# Reshaping a nanobody against a hemerythrin-like protein

The target is a hemerythrin-like domain-containing protein from a Rhodospirillaceae bacterium.

Target sequence, possibly a single domain: MASKIGFVEWQDSFELGYQPLDDSRRFLVESLNDLSRALGDGDYSEGGRLSLRFINAARRHFAREEDILEVIEFPGREDHKAHHGKLITIAKNLEKLCQDHPDPEDVNRGFLELMNMLLDDVIQGDQDFRDYLPRD

Starting nanobody, numbered sequentially along the chain: QVQLQESGGGLVQAGGSLRLSCAASGSLFRLVRMGWYRQAPGKQRELVAAIFIRGPTNYANSVKGRFTISRDNAANTVYLQMNSLKPEDTAVYYCNVLSVDPDGEFVHYWGQGTQVTVSS

Predicted starting complex, target first:
Amino acid sequence: MASKIGFVEWQDSFELGYQPLDDSRRFLVESLNDLSRALGDGDYSEGGRLSLRFINAARRHFAREEDILEVIEFPGREDHKAHHGKLITIAKNLEKLCQDHPDPEDVNRGFLELMNMLLDDVIQGDQDFRDYLPRD
Amino acid sequence: QVQLQESGGGLVQAGGSLRLSCAASGSLFRLVRMGWYRQAPGKQRELVAAIFIRGPTNYANSVKGRFTISRDNAANTVYLQMNSLKPEDTAVYYCNVLSVDPDGEFVHYWGQGTQVTVSS
């Protein structure tokens, strides 16, 4: 019954070198992996709960990041904020898919979209502002 | 406390050059960037140029190619070389330092400002 539909191993190359942001980025990856395990087990009630937990953690992280990007006047800050909004929308859709008669194929597709968005736009995309941050 | 000492402003004819400098003294806990803002009468203050501790530089579009920011590696001193000056560059120029305090908050420090006036 259990199948793992995606898993992200934290890499040193993900690090921005500013601990407050890296700590919350690690937590997002851990939250994604917890969600992956629940969905792989077919536990869509838990999947819905963990989707909401991920959304709340992502909102807190994005709020902090966006405040920093504003105060340092990072040139790409508006494009970055737009990508954060897309990730939240994807996560909300996944939460909804877990609620009413979940279709495993739709849930799996929604999770893959979330995982890819997190990796491509949040983890890797954050490298664009890495050199604008203070050093640890 | 951090203190900023600005110099180099003045009156210059259009097409001329000026070099601004700003020395920071006192306790900077964690430097993020140093730079220059300007404010013309009736206008909002705007970033002119900044240099970040990790290396990147930012410039306002209106000064790219004409202004160059640089920093002395051994000192907390930042310079703004202003070439091909135009009357629209007329403003008070403020040195700015951005740092992170011990509580983790981003903090700006400001100089008193130096007047740059470009006559036609």

Every structure and binding outcome here is a prediction from a modeled interface, and none is measured.

## CDR1 and CDR2 against the target's helices and loops

Step 1. The starting nanobody is our reference, the design to beat. Its Val32, in CDR1, rests against the target's Pro134. What does the longer side chain of V32M do there?

Prediction: The replacement is harmful. Met32 still touches Pro134, but the binder's Phe106 loses contact with the target's Ile72. The extra length may disturb nearby packing without adding a partner, and Val32 stays.

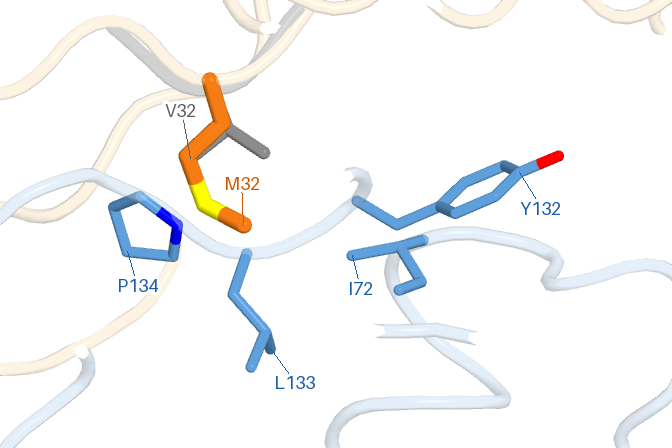
V32M beside target Ile72, Tyr132 and Pro134, with the old side chain in gray, the new one in orange and target residues in blue. Here and below, any dashes link polar atoms that lie close in one sampled model; some don't hold up in repeat predictions, and the text doesn't count them.

Step 2. In CDR2, the binder's Phe52 lies against Ile72 and Tyr132, which belong to two helical stretches of the target. How does F52I, a branched side chain in place of a ring, compare?

Prediction: It greatly destabilizes the complex, and no reliable binding arrangement emerges. Isoleucine is also hydrophobic, so the likely loss is the ring's reach and flat surface. The reference is unchanged.

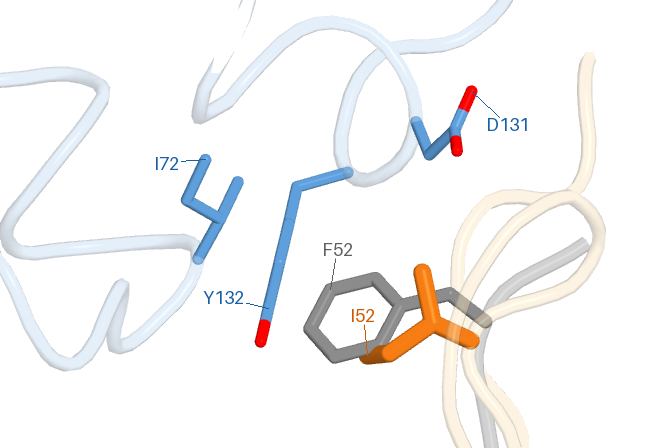
F52I with target Ile72, Asp131 and Tyr132.

Step 3. Arg54 of CDR2 hydrogen-bonds to the target backbone at Leu16, Gly17, Arg130, Leu133 and Pro134. It also touches Asp131, Leu133 and Arg135, and sits near the like charge of Arg130. What follows from R54Y?

Prediction: The replacement is harmless but brings no gain, so Arg54 stays. Tyr54 gives up the hydrogen bonds and touches only Asp131 and Arg135. Relief from charge repulsion might offset the loss, though the contacts alone do not explain the tie.

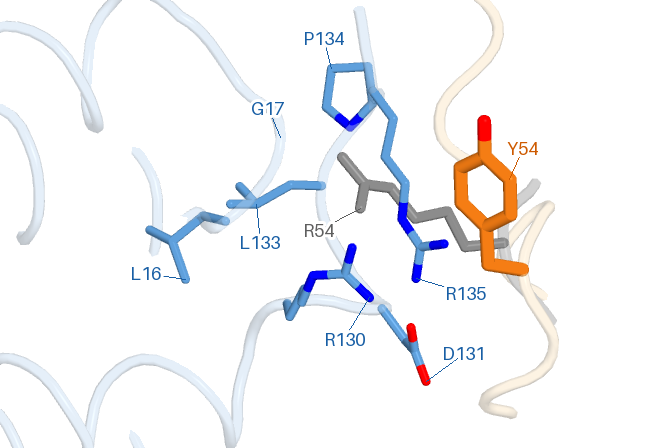
R54Y among target Leu16, Gly17, Arg130, Asp131 and Leu133 to Arg135.

Step 4. The binder's Asn58, also in CDR2, touches the target's Pro75 and hydrogen-bonds to Tyr132, which Phe52 contacts along with Ile72. How does F52I+N58K fare?

Prediction: The pair is very harmful and leaves the binder's placement uncertain, so it is dropped. F52I does as much alone, and all we learn about Lys58 is that it offers no rescue.

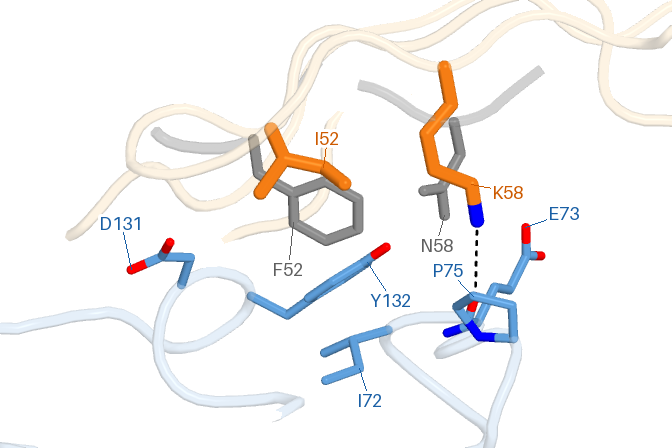
F52I+N58K near target Ile72, Glu73, Pro75, Asp131 and Tyr132.

## Around the target's Ile72 and Tyr132

Step 5. Pro56 in CDR2 sits against the target's Asp131 and Tyr132, while Leu98 in CDR3 covers Val71 and Ile72. What happens when P56H+L98W enlarges both?

Prediction: Together they strongly destabilize the complex, and the model settles on no dependable structure. Crowding is a plausible cause, but either replacement could be responsible. Neither is kept.

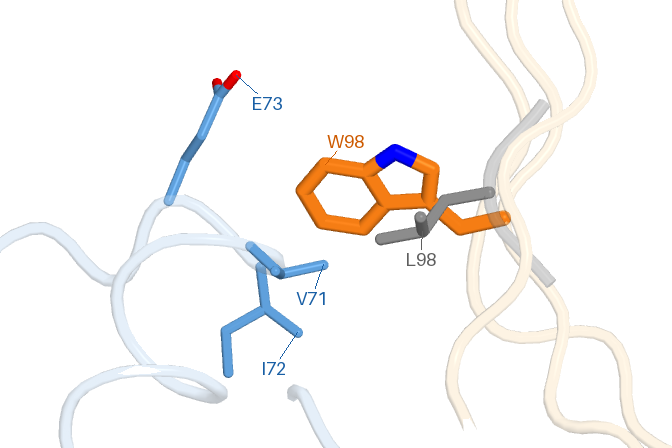
L98W next to target Val71, Ile72 and Glu73.

Step 6. The binder's Pro56 meets the target's Asp131 and Tyr132 with a ring that also restrains its own backbone. What is the effect of P56A?

Prediction: This replacement is helpful, and the design becomes the reference. Ala56 keeps both partners, while the binder's Arg54 loses its contact with the target's Arg135. No added contact explains the gain, but a less constrained CDR2 may settle more comfortably.

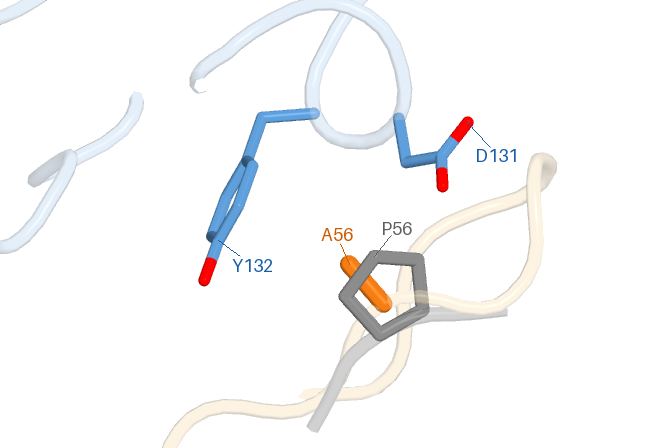
P56A against target Asp131 and Tyr132.

Step 7. Arg30 in CDR1 hydrogen-bonds to the backbone of the target's Arg135 and forms a salt bridge with Asp136. The binder's Phe52 spans the target's Ile72 and Tyr132. Where does R30K+F52R lead?

Prediction: The complex is greatly destabilized, with no trustworthy docked structure, and the pair is discarded. Putting a charge in place of the ring is a reasonable suspect given step 2, but the shorter Lys30 may contribute too.

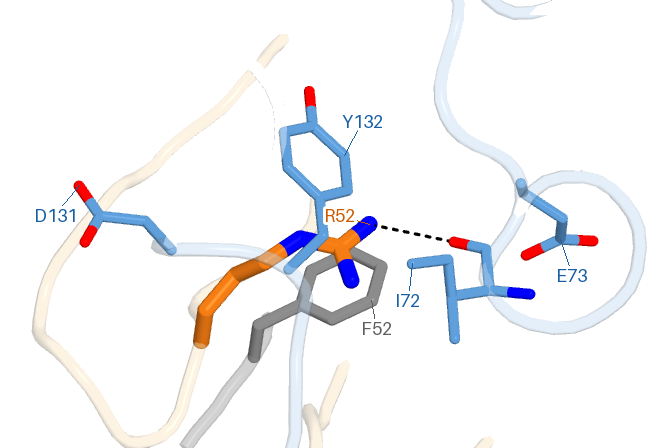
F52R with target Ile72, Glu73, Asp131 and Tyr132.

Step 8. F52Y adds a hydroxyl to the binder ring that lies on the target's Ile72 and Tyr132. How does the interface respond?

Prediction: The replacement stabilizes the complex and joins Ala56 in the reference. Tyr52 retains both contacts and adds a hydrogen bond to the backbone of Ile72, although the binder's Leu98 slips off the target's Val71. The likely advantage is a polar anchor gained without giving up aromatic packing.

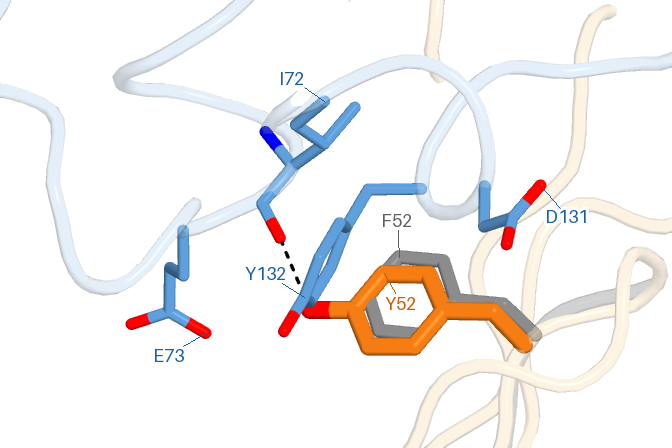
F52Y with target Ile72, Glu73, Asp131 and Tyr132.

## The target's Glu73 edge and Arg130 region

Step 9. Arg33 in CDR1 hydrogen-bonds to the backbone of the target's Ile72 and makes a salt bridge with Glu73. Ser99 in CDR3 has no steady partner on the target. What comes of R33F+S99D?

Prediction: The pair is helpful, and both replacements enter the reference. Phe33 lies against Ile72 and Glu73, while Asp99 makes no lasting contact. The binder's Arg30, Val32 and Leu47 pick up contacts with the target's Pro134, Ile72 and Glu73, respectively, and its Phe106 leaves Pro134.

Closer packing may outweigh an exposed salt bridge, which has to compete with water. However, Asp99 could act through loop shape or overall charge, so neither replacement can claim the gain alone.

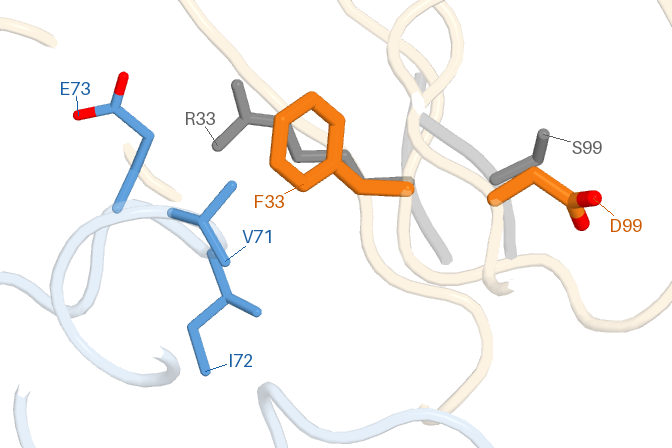
R33F+S99D in the region of target Val71, Ile72 and Glu73.

Step 10. The binder's Arg54 still hydrogen-bonds to the target backbone at Leu16, Gly17, Arg130, Leu133 and Pro134, and now leans on Arg130, Asp131 and Leu133. What does the short, nonpolar side chain of R54V do?

Prediction: It is very harmful, and Arg54 is retained. Val54 touches only Asp131 and Arg135. The binder's Tyr52 gains a backbone hydrogen bond to the target's Glu73 but stops resting on Ile72. Its Ile53 loses the target's Arg135, and its Arg30 gains a salt bridge with Asp136.

The missing hydrogen bonds at position 54 probably matter in this reference, although step 3 shows that losing them is not always costly.

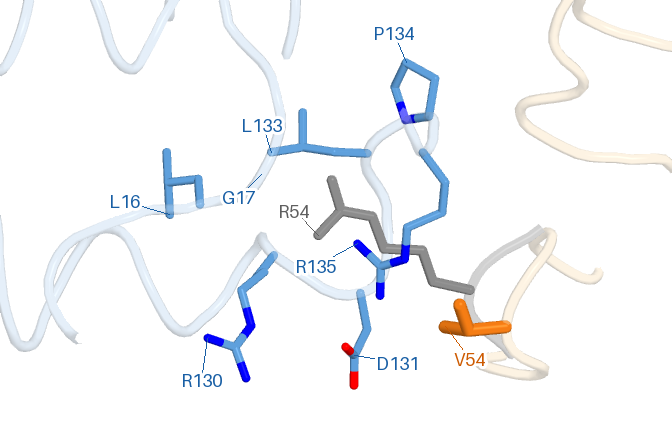
R54V among target Leu16, Gly17, Arg130, Asp131 and Leu133 to Arg135.

Step 11. The binder's Phe33 covers the target's Ile72 and Glu73. What changes with F33I, which keeps the position hydrophobic?

Prediction: The complex is severely destabilized and cannot be modeled with confidence, so Phe33 stays. Arginine and phenylalanine both give a well-defined interface here, which suggests that reach or a flat end group matters more than hydrophobicity alone.

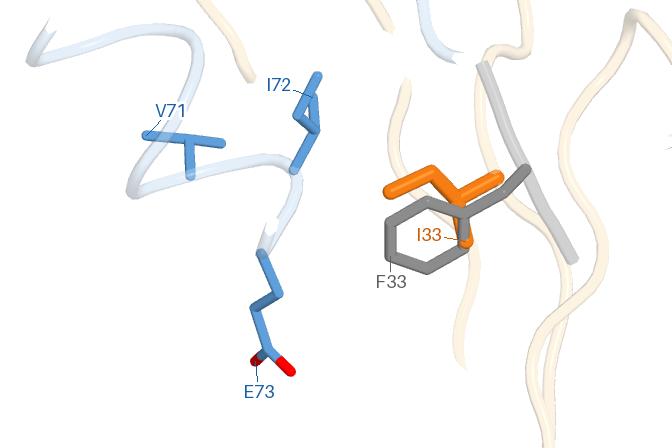
F33I beside target Val71, Ile72 and Glu73.

Step 12. In the binder, Phe33 touches the target's Ile72 and Glu73, and Tyr52 touches Ile72 and Tyr132 while hydrogen-bonding to the Ile72 backbone. How does F33R+Y52F, restoring both starting residues, compare?

Prediction: The double reversal is harmful and is set aside. Arg33 recovers its hydrogen bond to Ile72 and its salt bridge with Glu73. Phe52 keeps its packing but lacks the hydrogen bond, and the binder's Val32 loses Ile72. This agrees with steps 8 and 9, though it cannot divide the cost between the two positions.

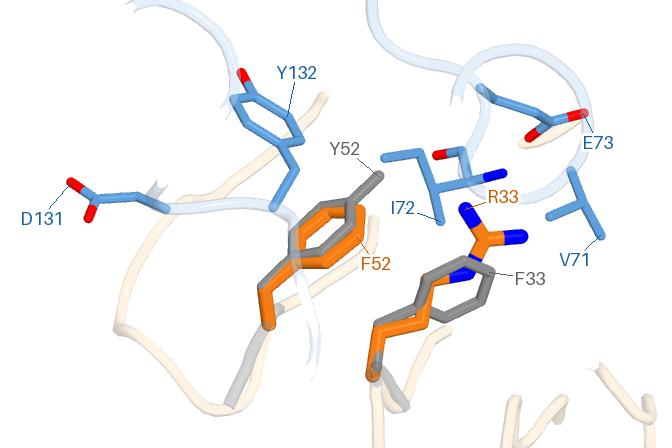
F33R+Y52F with target Val71, Ile72, Glu73, Asp131 and Tyr132.

## Along the target's Pro134 loop

Step 13. The binder's Val32 now touches both Ile72 and Pro134 of the target, and its neighbor Phe33 meets Ile72 and Glu73. What does V32P+F33I do to this part of CDR1?

Prediction: It greatly destabilizes the complex, yielding no convincing bound structure, and the reference stands. Proline could distort the loop, but F33I is already very harmful alone, so the effect of Pro32 remains unknown.

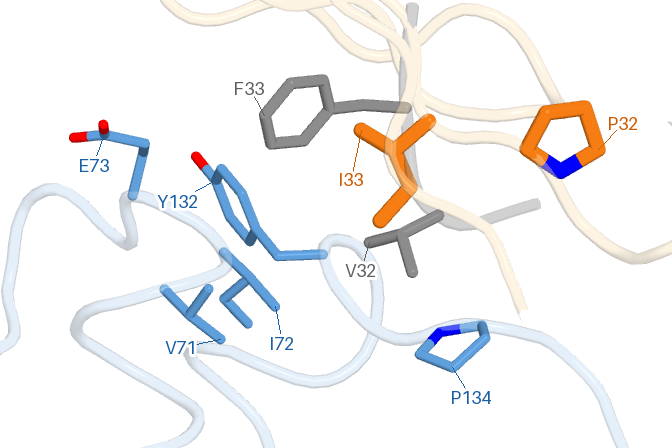
V32P+F33I laid onto the reference's pose, with target Val71, Ile72, Glu73, Tyr132 and Pro134.

Step 14. The binder's Arg54 ties the target backbone at Leu16 and Gly17 to that at Arg130, Leu133 and Pro134, and also touches Asp131. How does R54Y fare in the present reference?

Prediction: This time it is very harmful and is rejected. Tyr54 loses the hydrogen bonds and touches only Arg135. The binder's Ile53 loses that same target residue, while Tyr52 gains a hydrogen bond to the target's Glu73 backbone.

The replacements adopted since step 3 may have produced a fit that depends more on Arg54. A replacement that looks harmless in one design needs checking again in another.

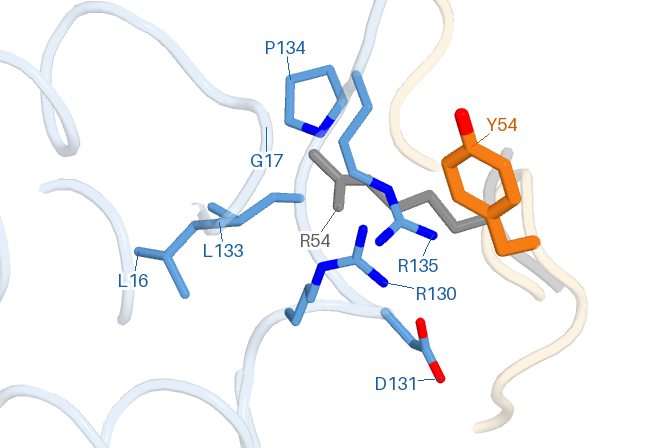
R54Y among target Leu16, Gly17, Arg130, Asp131 and Leu133 to Arg135.

Step 15. The binder's Arg30 rests on the target's Pro134 and hydrogen-bonds to the Arg135 backbone. What happens when R30F puts a ring there?

Prediction: The replacement destabilizes the complex, so Arg30 stays. Phe30 only grazes Pro134 and Arg135, and the binder's Arg54 no longer leans on the target's Arg130. The ring seems to offer too little packing to repay the lost hydrogen bond.

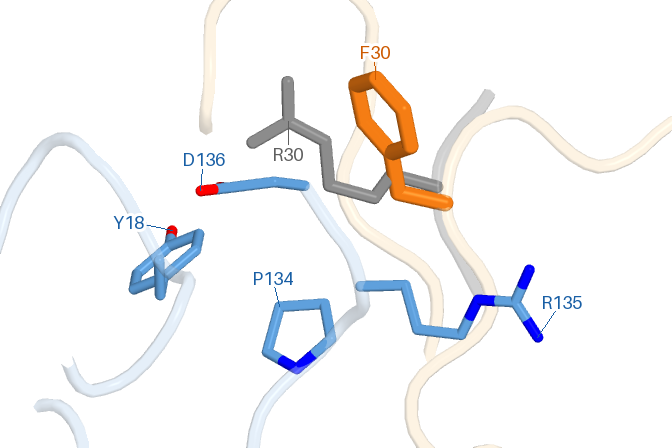
R30F near target Tyr18, Pro134, Arg135 and Asp136.

## The whole interface

The best design is the reference from step 9, carrying R33F+F52Y+P56A+S99D. It has a confidently modeled interface and is predicted to form a far more stable complex than the starting nanobody.

Final sequence: QVQLQESGGGLVQAGGSLRLSCAASGSLFRLVFMGWYRQAPGKQRELVAAIYIRGATNYANSVKGRFTISRDNAANTVYLQMNSLKPEDTAVYYCNVLDVDPDGEFVHYWGQGTQVTVSS

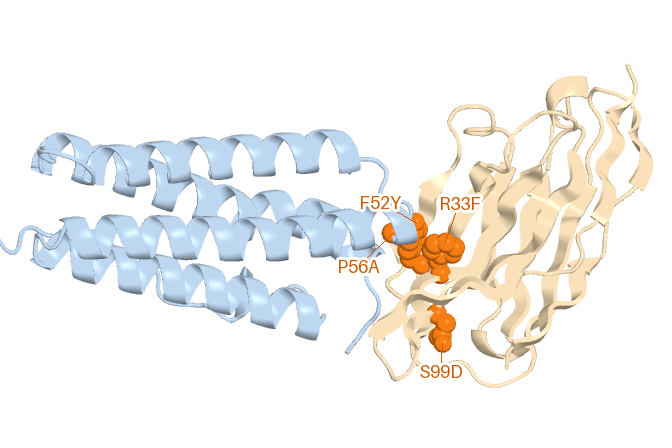
The final complex, with the target in pale blue, the binder in pale orange and side chains that differ from the start as orange spheres.

The predictions favor a binder that surrounds the target's Ile72 with nonpolar surface and hydrogen-bonds to nearby backbone. Binder position 52 does best with tyrosine, which covers the target's Ile72 and Tyr132 and adds such a bond. Phenylalanine suits binder position 33, with the caveat that it arrived alongside Asp99. The binder's Leu98 and Phe106 complete the patch around the target's Val71 and Ile72, while its Tyr37, Leu47 and Asn58 engage Glu73, though none of these was varied alone.

Toward the target's Pro134 loop, the predictions favor arginine at binder positions 30 and 54, where long hydrogen-bond donors can reach the backbone. Compact side chains do better nearby in the binder, with valine preferred to methionine at 32 and alanine to proline at 56.

The replacements to avoid, by these predictions, are isoleucine at binder position 33 or 52, phenylalanine at 30, valine or tyrosine at 54 in the final design, and the bulky pairing of His56 with Trp98.